The target was a DUF4287 domain-containing protein from Chloroflexota.

Target sequence: MSEHNALIESNTGKSIQEWYHILDTCNVRLRNPDAIVDYLLDEYQLDMNCAILIATGYNVVRRHDFTDDD

Starting antibody Fv, numbered sequentially along each chain: VH: EVQLQQSGPELVKPGASVKMSCKASGYTFTDYVMHWNKQSHGKSLEWIGYIVPFDDFTGYNHKFKGKATLTVDKSSSTAYMDVRTLTSEDSAVYYCGRMETGGMEYWGQGTTLTVSS VL: DVLMTQTPLSLPVSLGDQASISCRSSQTLLTGSGTNYLEWYLQKPGQSPKLLIYKGSNRASGVPDRFSGSGSGTDFTLKISRVEAEDLGVYYCFQVRNYPKTFGGGTKLEIK

This is the structural model for those sequences.
């Protein structure tokens, strides 16, 4: 877990929590990890590995936090 | 050193299933996405999909949904691909590849699957 | 699905020649952030593919500087300034911008 977050921070310059905050506050509705990856690639020059890790991690964390339709 | 060691060749009958493996070493398994690719004899490569070992999330090429299933065992640092309802069209070499900062820098040696009646 | 078209299908060369391989995509691979998500791979006979170029023009670690990638959007080129025997094999382009990710059909680099 901590090594996963450290990889993202070292490769992107932002912590995983900073990335989640960016995704929480973006103006685009991000309904699934593919849409999140597309957003990240369009807005930031991320490596594909990091974009996927951020997107799927966010989906897991926020699926628990945003269960209003479940 | 990063290594991806794939399981040996398979000769199977149509209608059966096969599960092949890709054992990773030399890195933290859960830090990197694992991709799978198919190469039919004498043809180009096809991207099958990926699995994120950290959270088990999978993304599939729509052509392989229902045909291939990707899983991981974190305790053994091993990725698996199960291919079901085999036909001769599934005969190919299958590669695992680890996504890096810029593409798949590390590939397994390939698993040859032959489906024959 | 994004169609990736490589030309030529086969490229015979003499050692020491320059070689040029084209890859055209049916959709743009350029993102709003200014990155082209296009990769080049070499597959030698009996071997796994090896990454040469990522993000359109960046050489992967250990790839000689005689390999260069160029182009943007839908048109990409891989150039080899001085072909060596170890460069022979099949070259594939691969787009990772759009789902599903798709390979080109391959270009075989071979000796005349």
């Amino acid at each position: 877990m901590s090594e996963h977050n450290a990889l993202i921070e070292s490769n992107t310059g932002k912590s995983i929590q900073e990335w989640y905050h960016i995704l929480d506050t973006c103006n685009v509705r991000l309904r699934n990890p593919d849409a999140i990856v597309d957003y990240l690639l369009d807005e930031y020059q991320l490596d594909m590995n990091c974009a996927i890790l951020i997107a799927t991690g966010y989906n897991v964390v926020r699926r628990h936090d945003f269960t209003d339709d479940d | 050193e990063v290594q991806l060691q794939q399981s040996g060749p398979e000769l199977v009958k149509p209608g059966a299933s096969v599960k092949m493996s890709c054992k990773a070493s030399g890195y933290t398994f859960t830090d990197y996405v694992m991709h799978w690719n198919k190469q039919s004899h004498g043809k180009s490569l096809e991207w099958i999909g990926y699995i994120v070992p950290f959270d088990d999330f999978t993304g599939y090429n729509h052509k392989f949904k229902g045909k291939a299933t990707l899983t991981v065992d974190k305790s053994s640092s091993t990725a698996y691909m199960d291919v079901r309802t085999l036909t001769s069209e599934d005969s190919a070499v299958y590669y695992c590849g680890r996504m890096e900062t810029g593409g798949m820098e590390y590939w397994g040696q390939g698993t040859t699957l032959t489906v024959s009646s | 699905d994004v169609l990736m078209t490589q030309t030529p299908l086969s490229l015979p060369v003499s050692l020491g020649d320059q070689a040029s391989i084209s890859c055209r995509s049916s959709q743009t691979l350029l993102t709003g952030s200014g990155t082209n998500y296009l990769e080049w791979y070499l597959q030698k006979p009996g071997q796994s593919p090896k990454l040469l170029i990522y993000k359109g023009s960046n050489r992967a670690s250990g790839v000689p500087d005689r390999f260069s990638g160029s182009g943007s959007g839908t048109d990409f080129t891989l150039k080899i300034s001085r072909v060596e025997a170890e460069d022979l094999g099949v070259y594939y382009c691969f787009q990772v911008r759009n789902y599903p990710k798709t390979f080109g059909g391959g270009t075989k680099l071979e000796i005349k």

All structures and effects on binding here are a model's predictions, and none was measured.

## Mutant 1: light-chain T31W

Light-chain T31, in CDR-L1, rested against target L41 and hydrogen-bonded to its backbone. For T31W, predicted affinity fell sharply relative to the starting design, which remained the running best. The model could not place the mutant reliably. Tryptophan was probably too bulky for a spot where a small hydroxyl reached the target backbone.

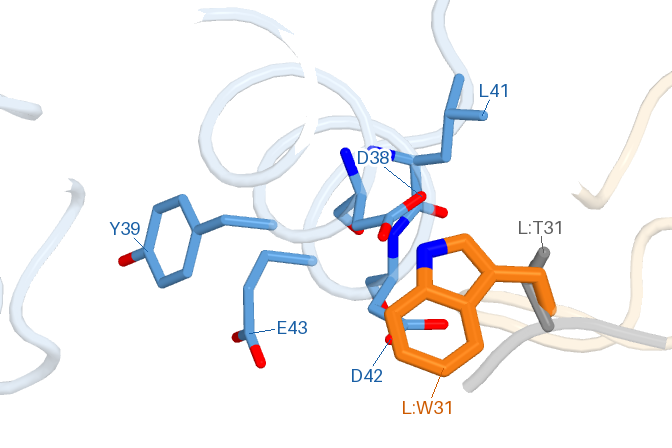
Light-chain T31W laid onto the earlier pose near target L41 and D42, with the old side chain gray, the new one orange and target residues blue. Throughout, dashed lines are the polar contacts of just the one model drawn; the text counts only contacts that most of the models share.

## Mutant 2: light-chain T35G and Y37T

In the same loop, T35 grazed target Q45, while Y37 lay against target L41 and hydrogen-bonded to the L46 backbone. The pair was strongly affinity-reducing in the prediction, and no dependable binding mode emerged. Threonine may have been too short to replace tyrosine, though the glycine could also have loosened the loop.

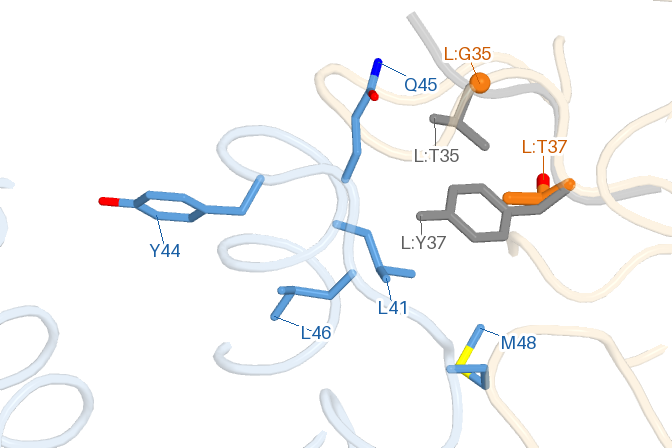
Light-chain T35G and Y37T laid onto the earlier pose near target L41, Q45 and L46.

## Mutant 3: heavy-chain D55S, light-chain T31H

Heavy-chain D55, in CDR-H2, hydrogen-bonded to target T56 and touched V60; light-chain T31 held target L41. The computed call was that binding went down. The serine only brushed V60. The histidine bonded to target D42, E43 and Q45 instead of L41, and light-chain S33 also lost its L41 bond. Either weakened site could explain the drop.

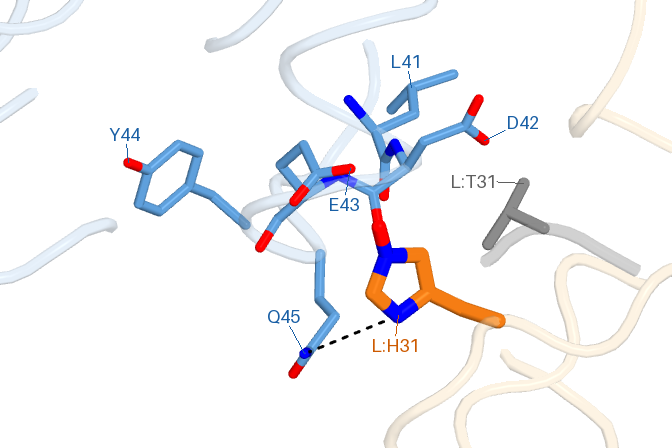
Light-chain T31H beside target L41, D42, E43 and Q45.

## Mutant 4: heavy-chain M99L, light-chain R97H

Heavy-chain M99, in CDR-H3, sat against target M48 and N49. Light-chain R97, in CDR-L3, formed salt bridges with target D38 and D42. With both mutations, predicted binding was far below the running best, and the complex was too uncertain to read. Histidine is shorter than arginine and mostly neutral, so lost salt bridges were a plausible cause, as was leucine's different shape.

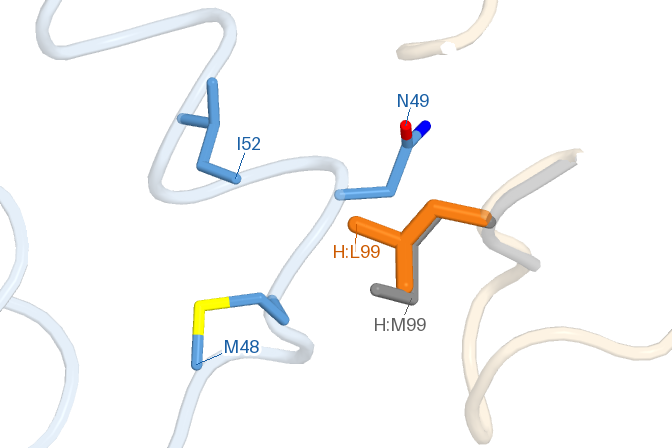
Heavy-chain M99L beside target M48, N49 and I52.

## Mutant 5: light-chain G32I and S33M

The backbones of G32 and S33 hydrogen-bonded to target D42, and S33 also engaged target L41, Y44 and Q45. For this mutant, modelled affinity fell steeply, with no trustworthy pose. Methionine lacks serine's hydroxyl, and branched isoleucine may have strained the turn.

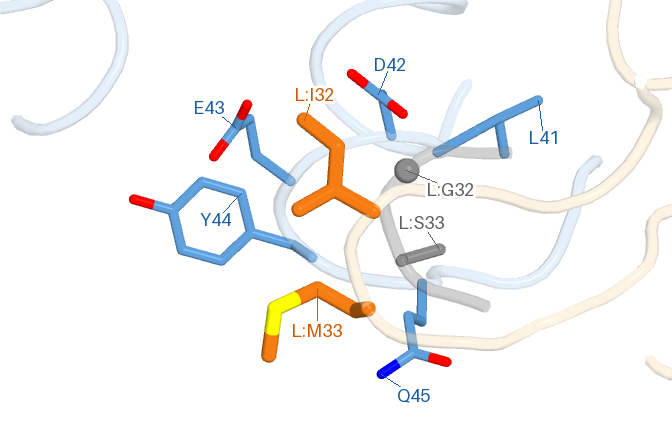
Light-chain G32I and S33M beside target L41 through Q45.

## Mutant 6: heavy-chain Y50V, light-chain T31N

Heavy-chain Y50, in CDR-H2, covered target I52, while light-chain T31 gripped target L41. Together, the mutations were predicted to be strongly affinity-reducing. The model settled on no clear arrangement. Valine might have left I52 exposed, or asparagine might have missed threonine's bonding geometry.

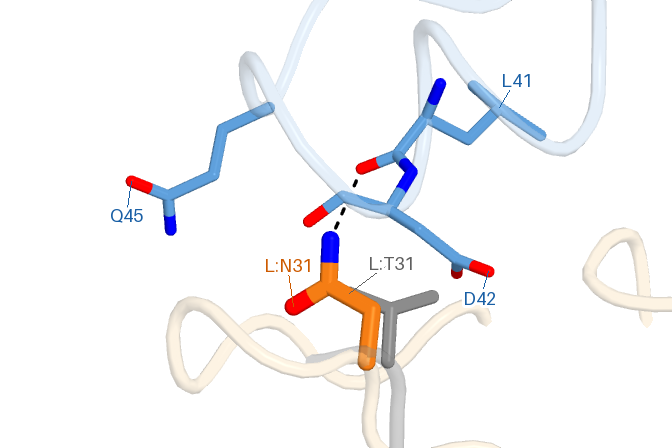
Light-chain T31N beside target L41, D42 and Q45.

## Mutant 7: heavy-chain M99V

This mutation changed only the methionine lying against target M48 and N49. The prediction for M99V was that binding went far down, again without a reliable complex. Hydrophobicity alone seemed insufficient. Methionine's long, flexible side chain probably fitted where a branched one could not, consistent with the earlier leucine mutant.

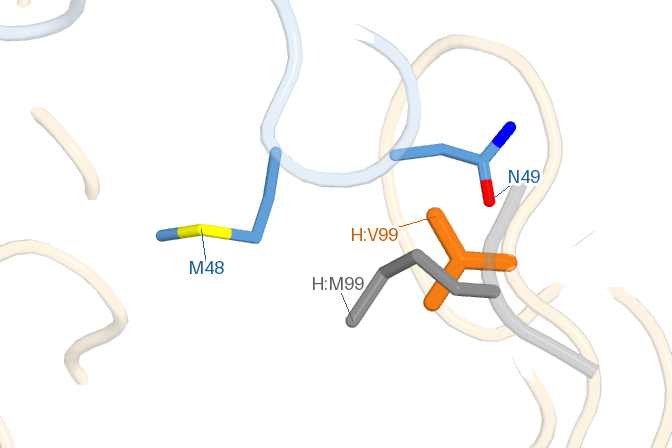
Heavy-chain M99V beside target M48 and N49.

## Mutant 8: heavy-chain F54N, light-chain Y99S

Heavy-chain F54, in CDR-H2, leaned on target M1 and H4. Light-chain Y99, in CDR-L3, had no lasting target contact. With both replaced, predicted binding was up, and this mutant became the running best.

The asparagine just reached target S2 and E3, and the serine grazed target D34. These faint contacts did not explain the gain, though smaller polar side chains may have suited these acidic edges.

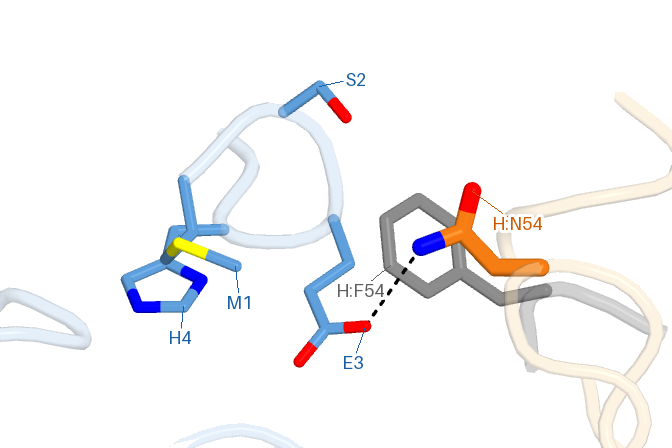
Heavy-chain F54N beside target M1, S2, E3 and H4.

## Mutant 9: heavy-chain E100L, light-chain S33G

Heavy-chain E100, in CDR-H3, skimmed target D47 and N49. Light-chain S33 hydrogen-bonded to the backbones of target L41, D42 and Y44. For this pair, expected affinity fell relative to the running best.

The leucine stayed as peripheral as the glutamate. The glycine lost serine's bonds, light-chain T31 lost its L41 bond, and light-chain R97 lost its bridge to target D38. That unravelling made S33G the likelier cause.

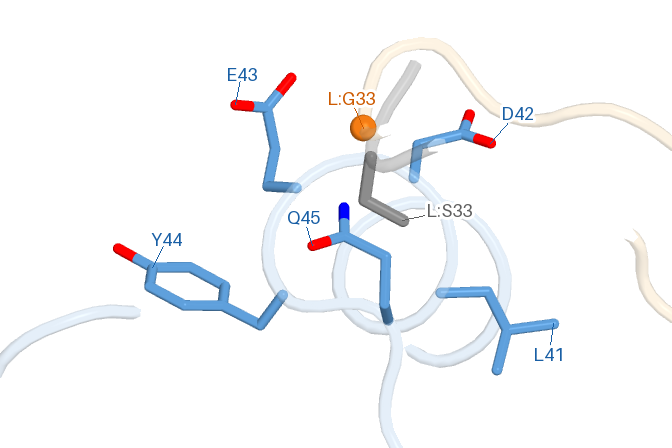
Light-chain S33G beside target L41, D42, Y44 and Q45.

## Mutant 10: heavy-chain E100K, light-chain R97Y

Heavy-chain E100 lay loosely by target D47 and N49, while light-chain R97 bridged target D38 and D42. The combination was computed to be severely affinity-reducing and gave no credible pose. Lysine might suit an acidic neighborhood, but any benefit was probably outweighed by losing arginine's salt bridges.

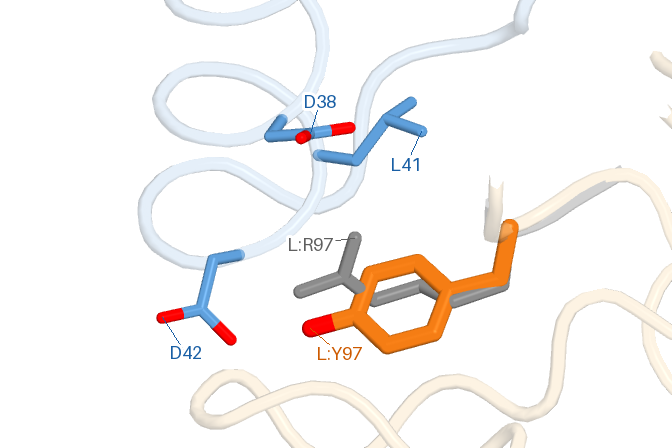
Light-chain R97Y beside target D38, L41 and D42.

## Mutant 11: heavy-chain T101D, light-chain S99G

Heavy-chain T101, in CDR-H3, lightly touched target N11 and D47, and light-chain S99 brushed target D34. The modelled call was that binding went down. The new aspartate sat close to D47, where like charges probably repelled, and the glycine made no persistent contact.

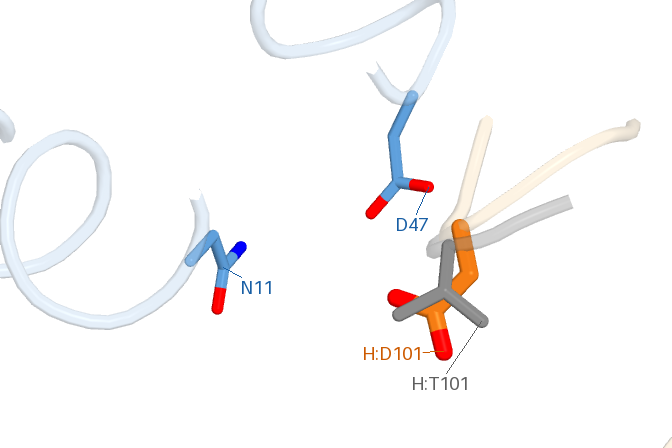
Heavy-chain T101D beside target N11 and D47.

## Mutant 12: light-chain Y37S and R97K

Y37 held target L41 and L46, and R97 paired with target D38 and D42. With both mutations, predicted binding was far lower than in the running best. The serine no longer reached the target, and the lysine only grazed the aspartates. Positive charge alone did not preserve the bridges, perhaps because they needed arginine's reach and broad tip.

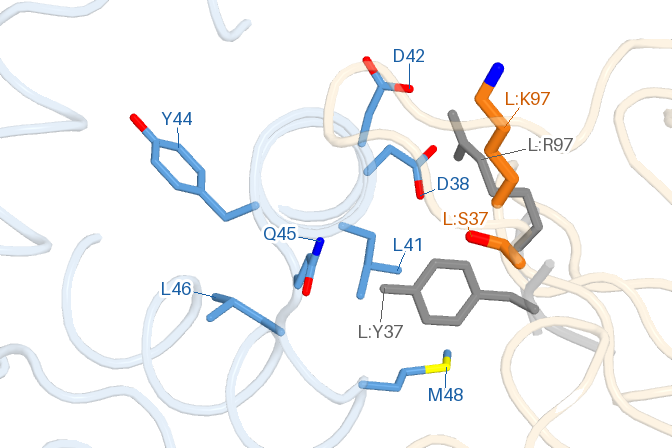
Light-chain Y37S and R97K beside target D38, L41, D42 and L46.

## Mutant 13: light-chain Y37R

Here the tyrosine contacting target L41 and L46 was changed alone. For Y37R, predicted affinity fell. Arginine kept the L41 contact and bonded to the backbones of target L41, Y44 and L46. However, light-chain T31 lost its L41 bond, and heavy-chain contacts with target L7 and T56 disappeared. Tyrosine's rigid ring may have seated the antibody better than either a flexible or a short side chain.

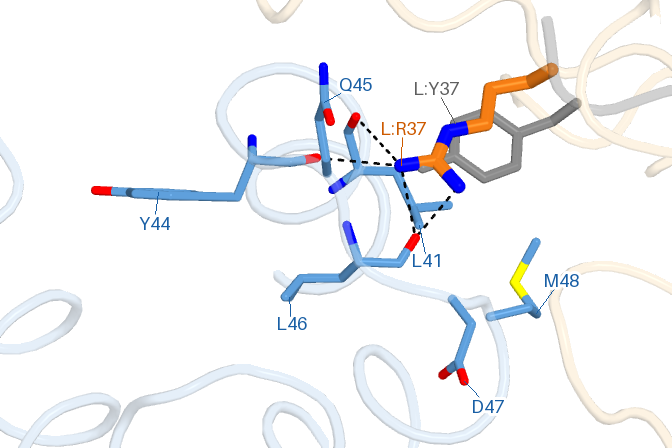
Light-chain Y37R beside target L41, Y44 and L46.

## Mutant 14: light-chain T31S and G32Y

T31 held target L41, and the G32 backbone bonded to target D42. This pair was affinity-reducing in the model. Both new residues settled against D42, but the serine let go of L41, and light-chain S33 lost its bonds to target L41 and Y44. Threonine's methyl group may have helped position the loop, though the added tyrosine could also have shifted it.

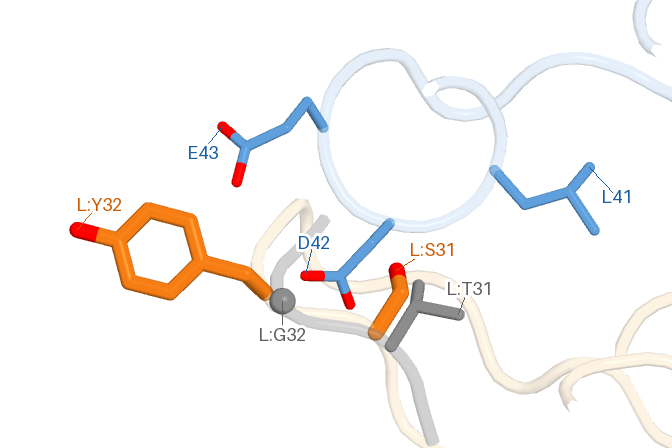
Light-chain T31S and G32Y beside target L41, D42 and E43.

## Mutant 15: heavy-chain T101D, light-chain S99Y

Heavy-chain T101 lay near target N11 and D47, and light-chain S99, here returned to tyrosine, lay near target D34. The computed verdict was that binding went far down. The aspartate bonded to N11 but still faced D47's negative charge, while the tyrosine pressed against D34.

This mutant differed from mutant 11 only at light-chain 99 and fared worse. That suggested a small residue suited the position, and that Y99S had contributed to mutant 8's gain.

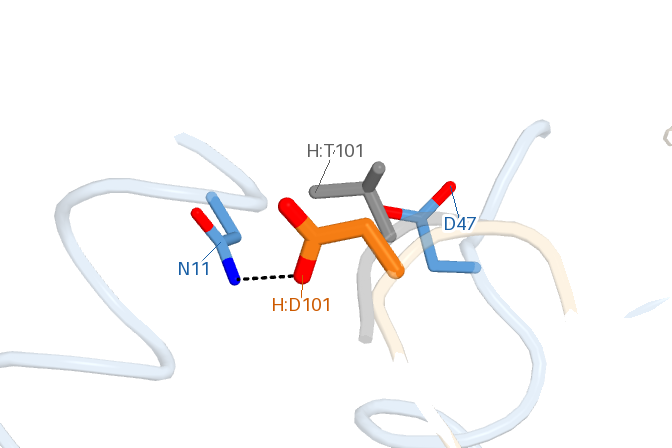
Heavy-chain T101D beside target N11 and D47.

## Mutant 16: heavy-chain D55L

D55 hydrogen-bonded to target T56 and touched V60. With D55L, predicted binding was up, making this the running best. The leucine nestled against T56, and heavy-chain Y50 gained contact there too. Nonpolar bulk, which the earlier serine lacked, probably suited this helix face better than a hydrogen bond. Shedding a negative charge near an acidic target may also have helped.

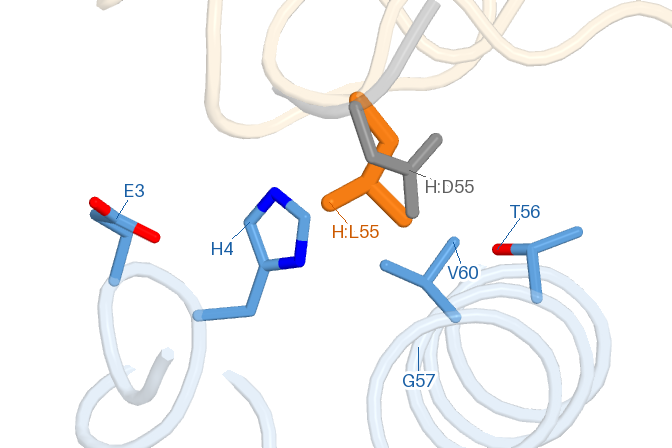
Heavy-chain D55L beside target H4, T56 and V60.

## Mutant 17: heavy-chain D31S, light-chain G32R

Heavy-chain D31, in CDR-H1, made only glancing contacts, including target E3 and H4. Light-chain G32 bonded to target D42 through its backbone. For this mutant, predicted affinity rose, and both mutations were kept.

The serine bonded to the E3 backbone and touched H4. The arginine retained the backbone bond and added salt bridges to target D42 and E43. Both changes plausibly improved the charge match, but neither was tested alone.

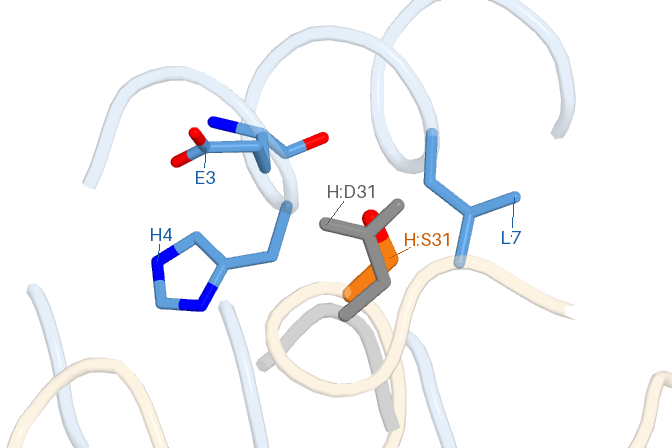
Heavy-chain D31S beside target E3, H4 and L7.

## What the target wanted

Mutant 17 was the best design overall, carrying heavy-chain D31S, F54N and D55L with light-chain G32R and Y99S. Its modelled interface was confident, and its predicted binding was far better than the starting design's.

Final sequence: VH: EVQLQQSGPELVKPGASVKMSCKASGYTFTSYVMHWNKQSHGKSLEWIGYIVPNLDFTGYNHKFKGKATLTVDKSSSTAYMDVRTLTSEDSAVYYCGRMETGGMEYWGQGTTLTVSS VL: DVLMTQTPLSLPVSLGDQASISCRSSQTLLTRSGTNYLEWYLQKPGQSPKLLIYKGSNRASGVPDRFSGSGSGTDFTLKISRVEAEDLGVYYCFQVRNSPKTFGGGTKLEIK

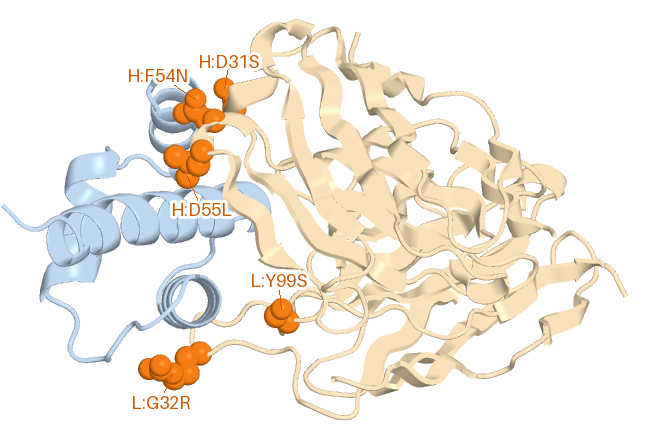
The final complex, with the target pale blue, the binder pale orange and side chains that differ from the start as orange spheres.

The predictions favored positive charge facing the target's acidic patch, with light-chain R97 at D38 and D42, R32 at D42 and E43, and K55 at D47. They also favored keeping light-chain T31, S33 and Y37, whose hydroxyls reached the target backbone between L41 and L46.

Along the target helix from M48 to V60, the favored partners were nonpolar or aromatic: heavy-chain M99 at M48, V33 and Y50 at I52, and L55 and F57 at T56. At the edges, the best design used small, neutral, polar residues, with heavy-chain S31 and N54 by the target's N-terminus and light-chain S99 in place of tyrosine.

The predictions argued against bulk at light-chain 31 or 99, branched residues at heavy-chain 99, replacing light-chain Y37 or R97, and placing acidic side chains beside the target's own.